# Fitting a minibinder to a bacterial hydrogenase

The surface this binder covers is largely helical and hydrophobic, lined with leucines and aromatic rings and bordered by loops that carry charged side chains. It belongs to a protein annotated as a hydrogenase, from the Chromobacteriaceae. The binder has 63 residues in three helices, and its second helix supplies most of the starting contacts.

Target sequence: MQRHIHPLSSQTIPEDCLASLLQHSRPPYCAEPGDGNLPLFTWTLGLPQQQLLTMLAELFPELANGLEPLPNTQYAHLLATTPVEFGDLVSMLCARCTPTSDSRYSEWLARVLAAASFGDRRLWENMELRNRKELDDLLATCFLPLYRDNSANLGWKHFLLAELAKSKKPDAPHPTQNQHDD

Starting binder: MSSRARRRLRSLARSLGRASYIGVLAVAILILILGDDEDDEEKEELLKALAKAFASIRRSRRR

Every structure and effect described here comes from computer prediction, not from measurement. Each design adds mutations to the best one so far, called the working design, and is compared with it.

## The patch around target Leu59 and Phe60

The first design makes Phe54→Ile in helix 3, where the ring rests against target Leu56, Phe60 and Leu63. Bottom line on Phe54→Ile: predicted binding is essentially unaffected. The shorter isoleucine reaches only Leu63, the binder shifts, and its Ala51 loses target Phe60 and Leu63. This corner seems to tolerate thinner packing, but with nothing gained, Phe54 stays.

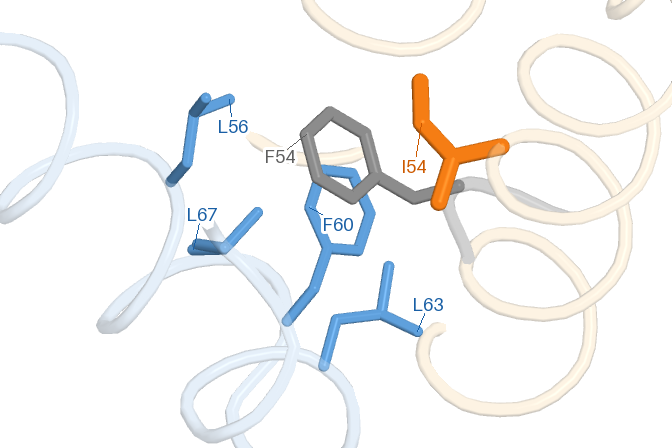
Phe54→Ile beside target Leu56, Phe60 and Leu63, with the old side chain in gray, the new one in orange and target residues in blue. These views use one predicted model apiece and draw its polar contacts as dashes; the text counts only contacts that most of the models share.

Next is Leu32→Phe, at a helix 2 position that touches target Leu59 and Tyr105. Relative to the working design, it is predicted to bind about the same. The binder moves, but the ring finds the same two partners, suggesting that extra hydrophobic bulk adds little here. The mutation is not kept.

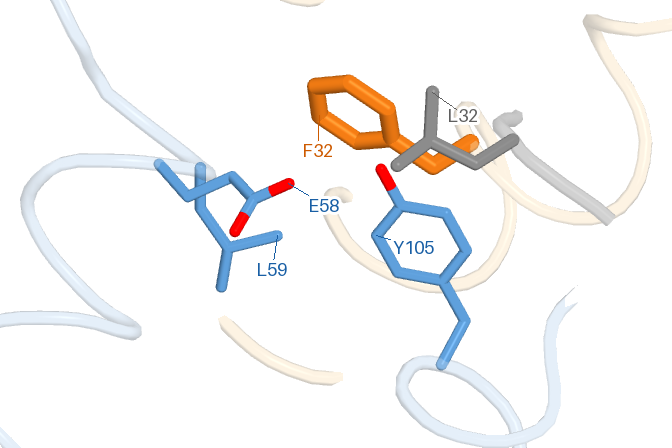
Leu32→Phe with target Glu58, Leu59 and Tyr105.

## Helix 1 and the turn into helix 2

Arg8→Tyr and Tyr21→Val come together. Arg8 forms a salt bridge with target Asp137, though it also lies near the like-charged Lys133. Tyr21 leans on target Trp43 and hydrogen bonds to its backbone. If both mutations are engineered into this binder, the target is expected to find it a looser partner. In the altered pose neither new residue holds a steady contact. Either loss could be responsible, and the pair is dropped.

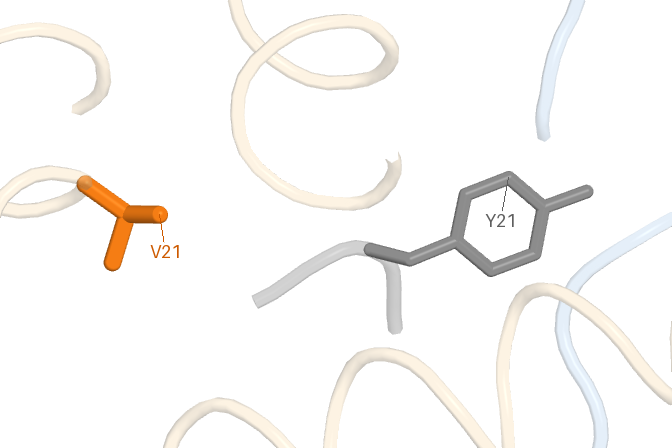
Tyr21→Val, with the old binder laid onto the new pose and no target residue close enough to draw.

Arg4→Glu reverses a charge near the start of helix 1, where the arginine has no steady contact with the target. The short version for Arg4→Glu: better predicted binding. The glutamate has no partner either, although binder Arg18 now settles against target Glu128. An acid here might stabilize this arginine-rich helix, but the contacts alone don't explain the gain. This becomes the working design.

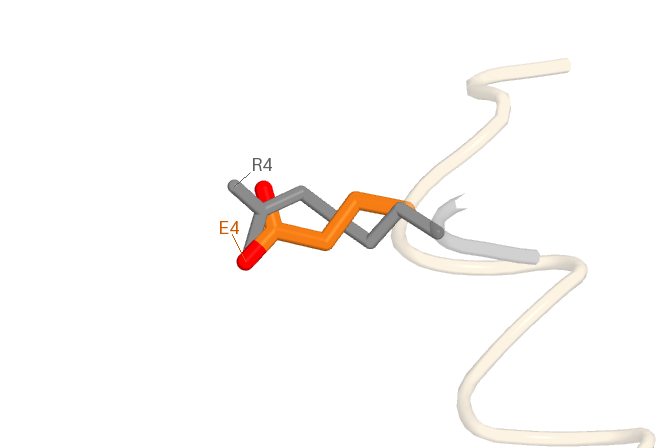
Arg4→Glu, with no target residue near enough to be shown.

The next design combines Tyr21→Phe, which removes the hydroxyl from the ring beside target Trp43, with Lys48→Arg, at a helix 3 position touching target Glu62. Carrying both, the modelled complex appears less stable than the working design. Phe21 still meets Trp43 but cannot form the hydrogen bond, and Arg48 only grazes Glu62. The binder also shifts, taking its Ile33 off target Leu109. The lost bond may matter in this pose, though the two mutations cannot be separated. Neither is retained.

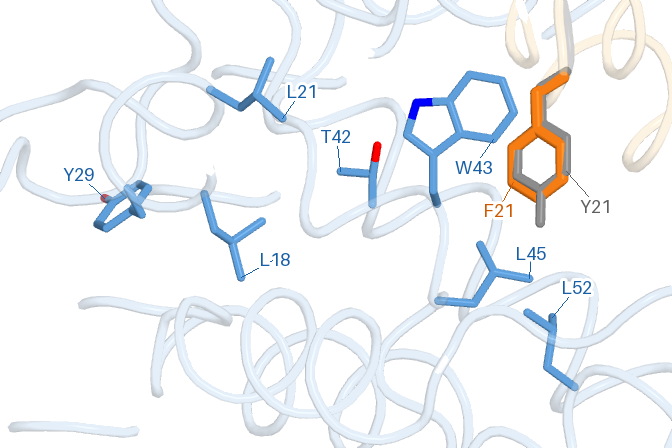
Tyr21→Phe among target residues including Thr42, Trp43 and Leu45.

Leu12→Lys and Ser20→Ala follow. Leu12 lies against target Glu134, while Ser20, in the loop before helix 2, hydrogen bonds to target Glu128 through both backbone and side chain. Bottom line on this pair: poorer predicted binding. Lys12 finds no steady partner, and Ala20 merely brushes Glu128. Binder Arg18 moves from Glu128 to target Leu38. Serine's small hydroxyl plausibly pins the loop to the carboxylate, although the loss at position 12 could also contribute. Both mutations are discarded.

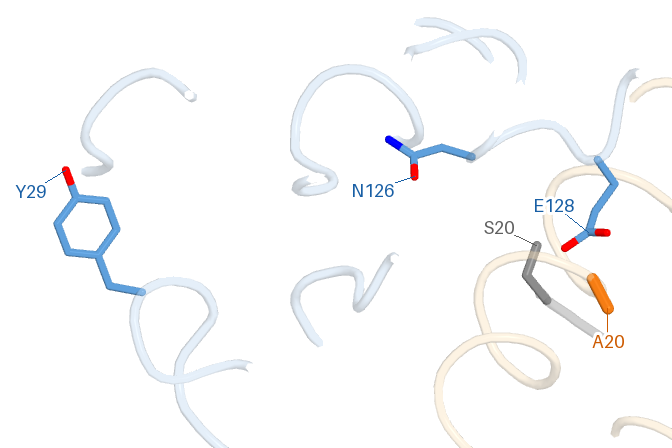
Ser20→Ala near target Tyr29, Asn126 and Glu128.

## Helix 2 and the flanking charges

Ala28→Leu enlarges a helix 2 side chain that sits against target Leu59 and Phe60. Relative to the working design, it is predicted to bind far worse. Leucine touches the same two residues, but binder Ala51 loses target Phe60 and Leu63, and binder Ile22 loses target Val112. The likely reason is space: a methyl group lets the helix lie close, whereas leucine props neighboring contacts apart. Ala28 stays.

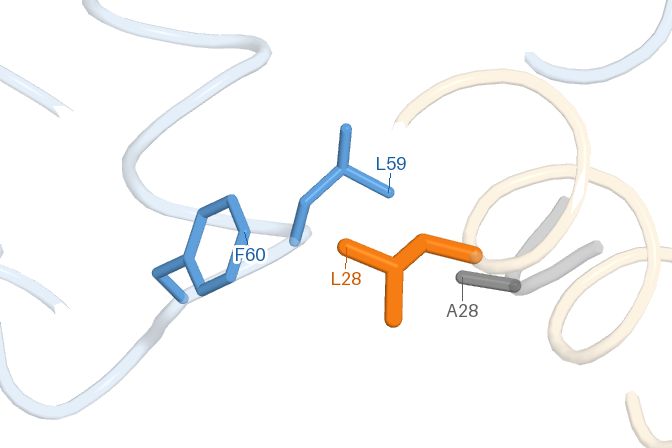
Ala28→Leu against target Leu59 and Phe60.

Arg8→Asp, Ser20→Gln and Ile57→Lys are tried as a set. Arg8 pairs with target Asp137, Ser20 bonds to target Glu128, and Ile57 lightly touches target Tyr29. With these engineered in, the target is predicted to find the binder a looser partner. Asp8 now faces Asp137, acid against acid. Gln20 keeps a side-chain hydrogen bond to Glu128 but loses the backbone one, and Lys57 holds nothing steadily. Charge repulsion and a less secure loop are both plausible causes, and the set is left behind.

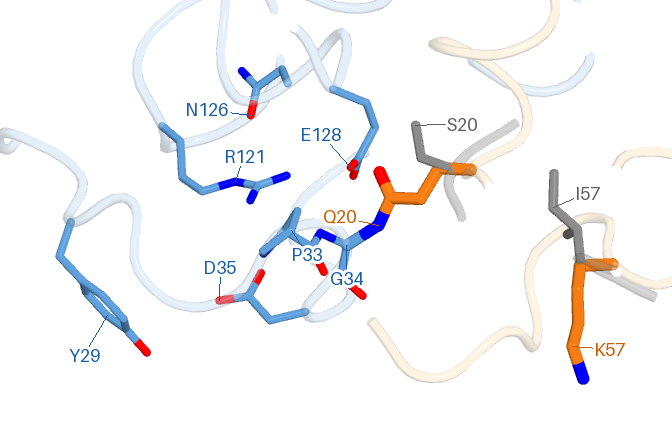
Ser20→Gln and Ile57→Lys, with target residues including Tyr29, Asp35 and Glu128.

Three mutations then fall on helix 2: Ala26→Arg, Leu30→Met and Leu32→His. Ala26 only skims target Leu109, Val112 and Met127, and Leu30 is similarly loose against target Leu109, Leu138 and Cys142. Leu32 contacts target Leu59 and Tyr105. The short version for this trio: binding is expected to improve.

Arg26 lies along target Met127, Leu129 and Leu138 and hydrogen bonds to the backbone of Met127 and Glu128. Met30 fits against Leu138 and Cys142. His32 keeps both old neighbors and adds hydrogen bonds to Tyr105 and the Leu59 backbone. As the binder shifts, a few contacts lapse, but its Arg18 gains salt bridges to target Asp35 and Glu128. Filling slack space while satisfying polar groups probably helps, though no single mutation can take the credit. All three enter the working design.

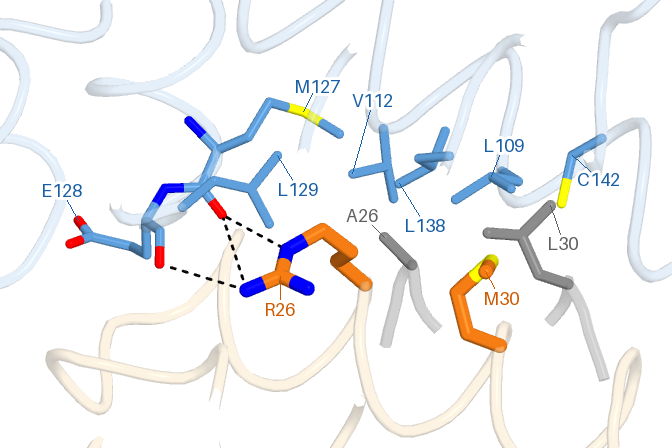
Ala26→Arg and Leu30→Met, with target residues including Met127, Glu128, Leu138 and Cys142.

## The outer helices and the ends of helix 2

Arg10→Asp changes a helix 1 residue with no steady target contact. Carrying it, the predicted complex appears less stable than the working design. Asp10 also touches nothing steadily, yet the binder moves. Its Val24 and Leu25 gain hydrophobic contacts, while its Arg18 loses both salt bridges and its Arg61 leaves target Trp43. The effect looks indirect, and acid substitutions evidently do not suit every part of helix 1. Arg10 remains.

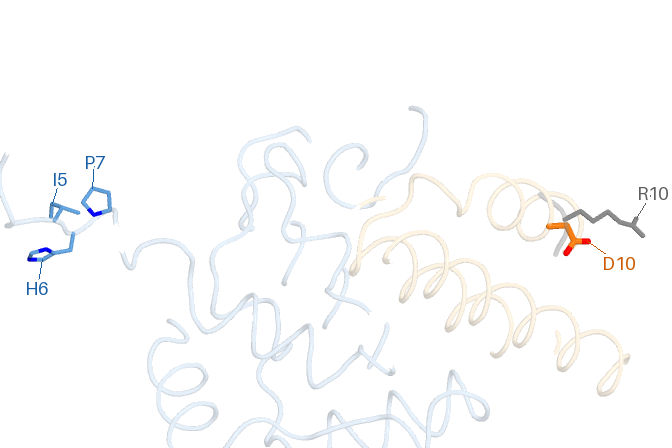
Arg10→Asp with target Ile5, His6 and Pro7.

Ile22→Leu, Ser60→Arg and Arg62→Met make up the next design. Ile22 contacts target Leu38 and Val112, and Ser60 has no steady partner. Arg62 forms a salt bridge with target Glu68, hydrogen bonds to the backbone there and at Pro69, and touches Leu70. Bottom line on these three: no real change in predicted binding. Leu22 additionally reaches target Ala115 and Ala116, Arg60 stays free, and Met62 trades the polar bonds for packing on target Trp43 and Leu70. Gains and losses may cancel, and the working design stands.

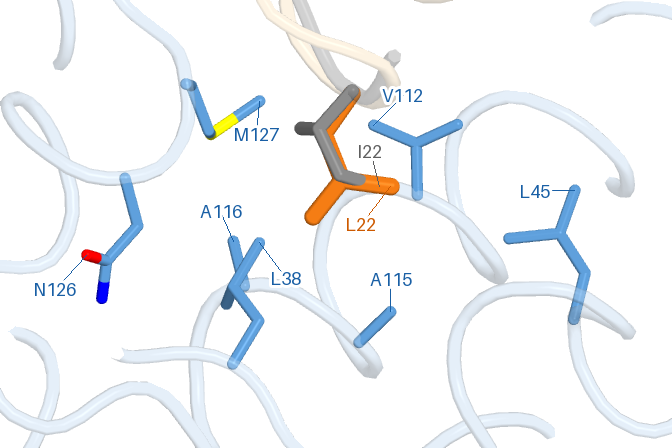
Ile22→Leu among target residues including Leu38, Val112, Ala115 and Ala116.

Ser60→Arg returns, now with Ile33→Leu. The serine has no steady contact, while Ile33 touches target Tyr105 and Cys142. Relative to the working design, the binder with this pair is predicted to bind better. Leu33 keeps only Tyr105, and Arg60 again has no steady partner, so local contacts don't account for the result. The binder does reposition: its Arg18 gives up its salt bridges, its Arg8 meets target Ala19 and Leu22, and its Leu12 also meets that leucine. The new placement may be what helps, and both mutations are carried forward.

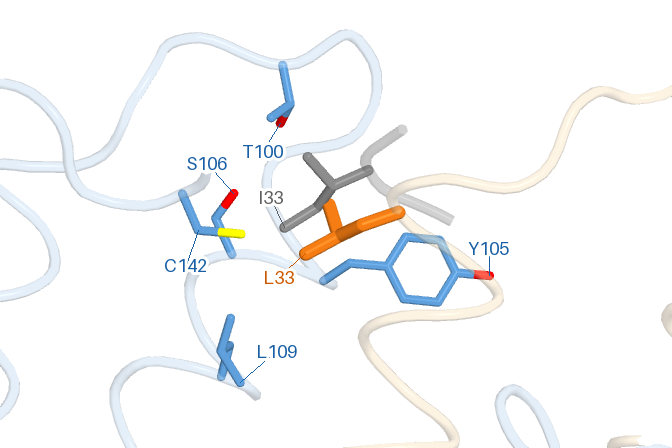
Ile33→Leu with target residues including Thr100, Tyr105 and Cys142.

## Binder position 8 and the rim of the interface

Arg8→Tyr is now tried alone, replacing the arginine that lies on target Ala19 and Leu22. If it is engineered into this binder, the target is expected to find it a much looser partner. Tyr8 makes no steady contact, and binder Leu12 and Leu16 come away from target Leu22, Pro27 and Pro28. Helix 1 apparently loses its resting place, and a few new contacts elsewhere fail to compensate. The mutation is set aside.

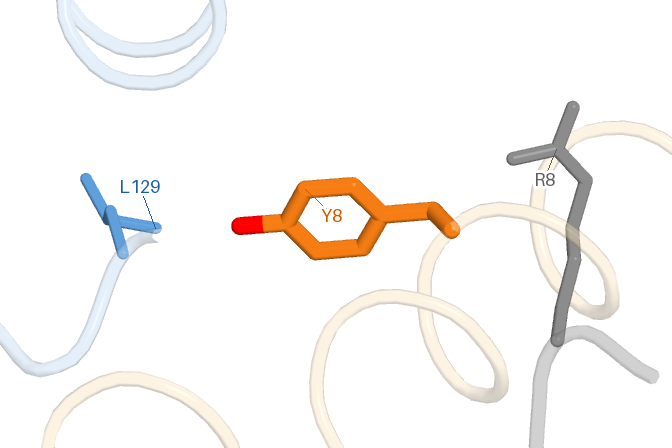
Arg8→Tyr near target Leu129, with the old binder laid onto the new pose.

The following design combines Arg8→Tyr with Tyr21→Val and Ala55→Leu. Arg8 again starts on target Ala19 and Leu22, Tyr21 touches and hydrogen bonds to target Trp43, and Ala55 has no steady contact. The short version for this combination: better predicted binding.

Helix 1 gives up the same contacts as before, but now Tyr8 rests on target Glu128 and hydrogen bonds to it. Val21 keeps contact with Trp43, Leu55 reaches target Leu63, and binder Arg18 forms a backbone hydrogen bond with target Gly36. Since Tyr8 fared badly alone, the other two mutations, singly or together, presumably allow a pose that suits it. Leu55 is a tempting explanation, but the earlier Tyr8 and Val21 design also lacked the other mutations adopted since. All three join the working design.

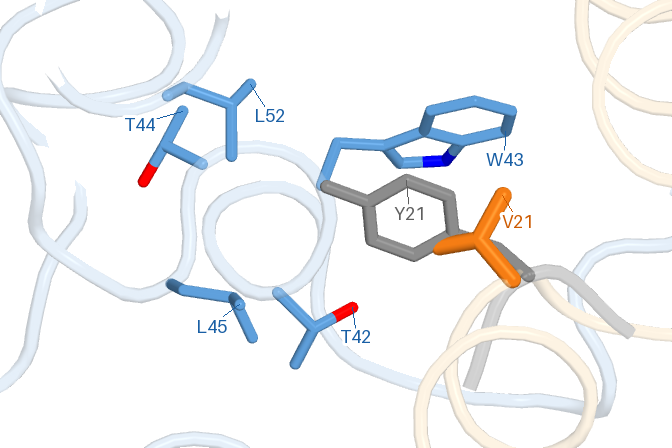
Tyr21→Val with target residues including Thr42, Trp43 and Leu45.

Tyr8→Phe, Ala19→Leu and Arg58→Leu each put a hydrophobic side chain at the rim. Tyr8 hydrogen bonds to target Glu128, and binder Ala19 grazes that glutamate and the target's Gly34 to Gly36 loop. Arg58 lies on target Trp43 and Leu67 and bonds to the Glu68 backbone. Carrying these three, the modelled complex appears far less stable than the working design. Phe8 only brushes target Arg130 and Glu134, Leu19 presses on Glu128, and Leu58 scarcely reaches Leu67. Binder Arg18 also loses its bond to Gly36. The rim probably needs hydrogen bond donors, though the blame cannot be divided. None is kept.

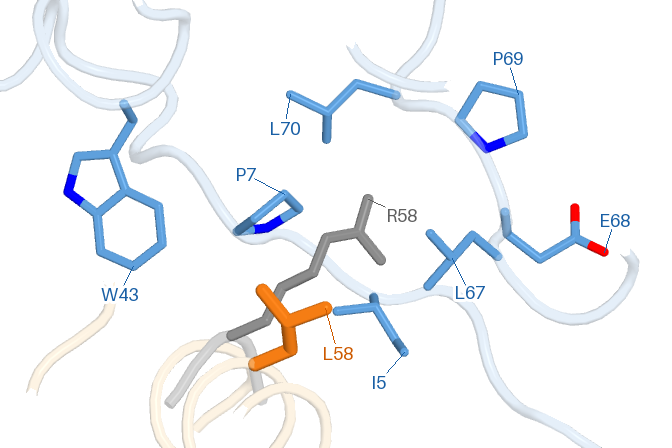
Arg58→Leu with target residues including Trp43, Leu67 and Glu68.

## What this target wants from a binder

The best design overall is the one that adds Arg8→Tyr, Tyr21→Val and Ala55→Leu to the earlier Arg4→Glu, Ala26→Arg, Leu30→Met, Leu32→His, Ile33→Leu and Ser60→Arg. It is predicted to bind far better than the starting binder, with a confidently modelled interface.

Its sequence: MSSEARRYLRSLARSLGRASVIGVLRVAIMIHLLGDDEDDEEKEELLKALAKAFLSIRRRRRR

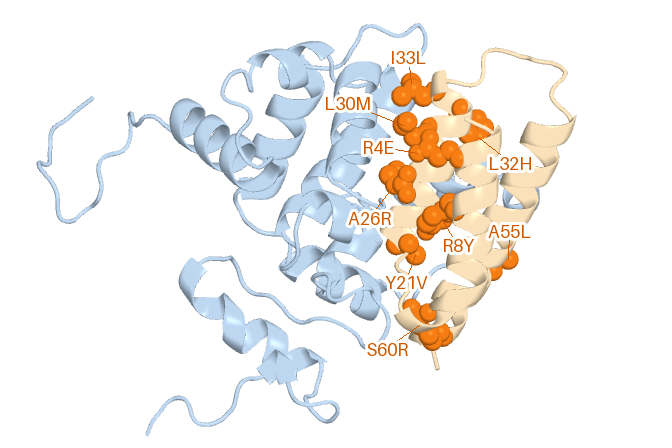
The whole final complex, with the target in pale blue, the binder in pale orange and side chains that differ from the start as orange spheres.

The predictions favor a hydrophobic core on binder helix 2. Ile22, Leu25, Ile29, Met30 and Leu33 cover a target surface that includes Leu38, Met55, Tyr105, Leu109 and Leu138, with a small alanine at binder position 28 against target Phe60. From helix 3, Ala51, Phe54 and Leu55 extend the packing over target Leu56, Phe60, Leu63 and Leu67.

Around that core, they favor side chains that can both pack and hydrogen bond, though most were tested only in groups. Binder Arg26, Ser20 and Tyr8 converge on target Glu128, His32 bonds to the target Leu59 backbone, and Arg58 to that of Glu68. In the final pose, binder Arg60 and Arg61 pair with target Asp35. Glutamate is preferred to arginine at binder position 4, for reasons that remain unclear.

The models argue against bulk at binder position 28 and aspartate at position 10, and less directly against replacing Ser20 or removing hydrogen bond donors from the rim. They favor Tyr8 and Val21 only in the right company, so those two are best treated as part of a combination.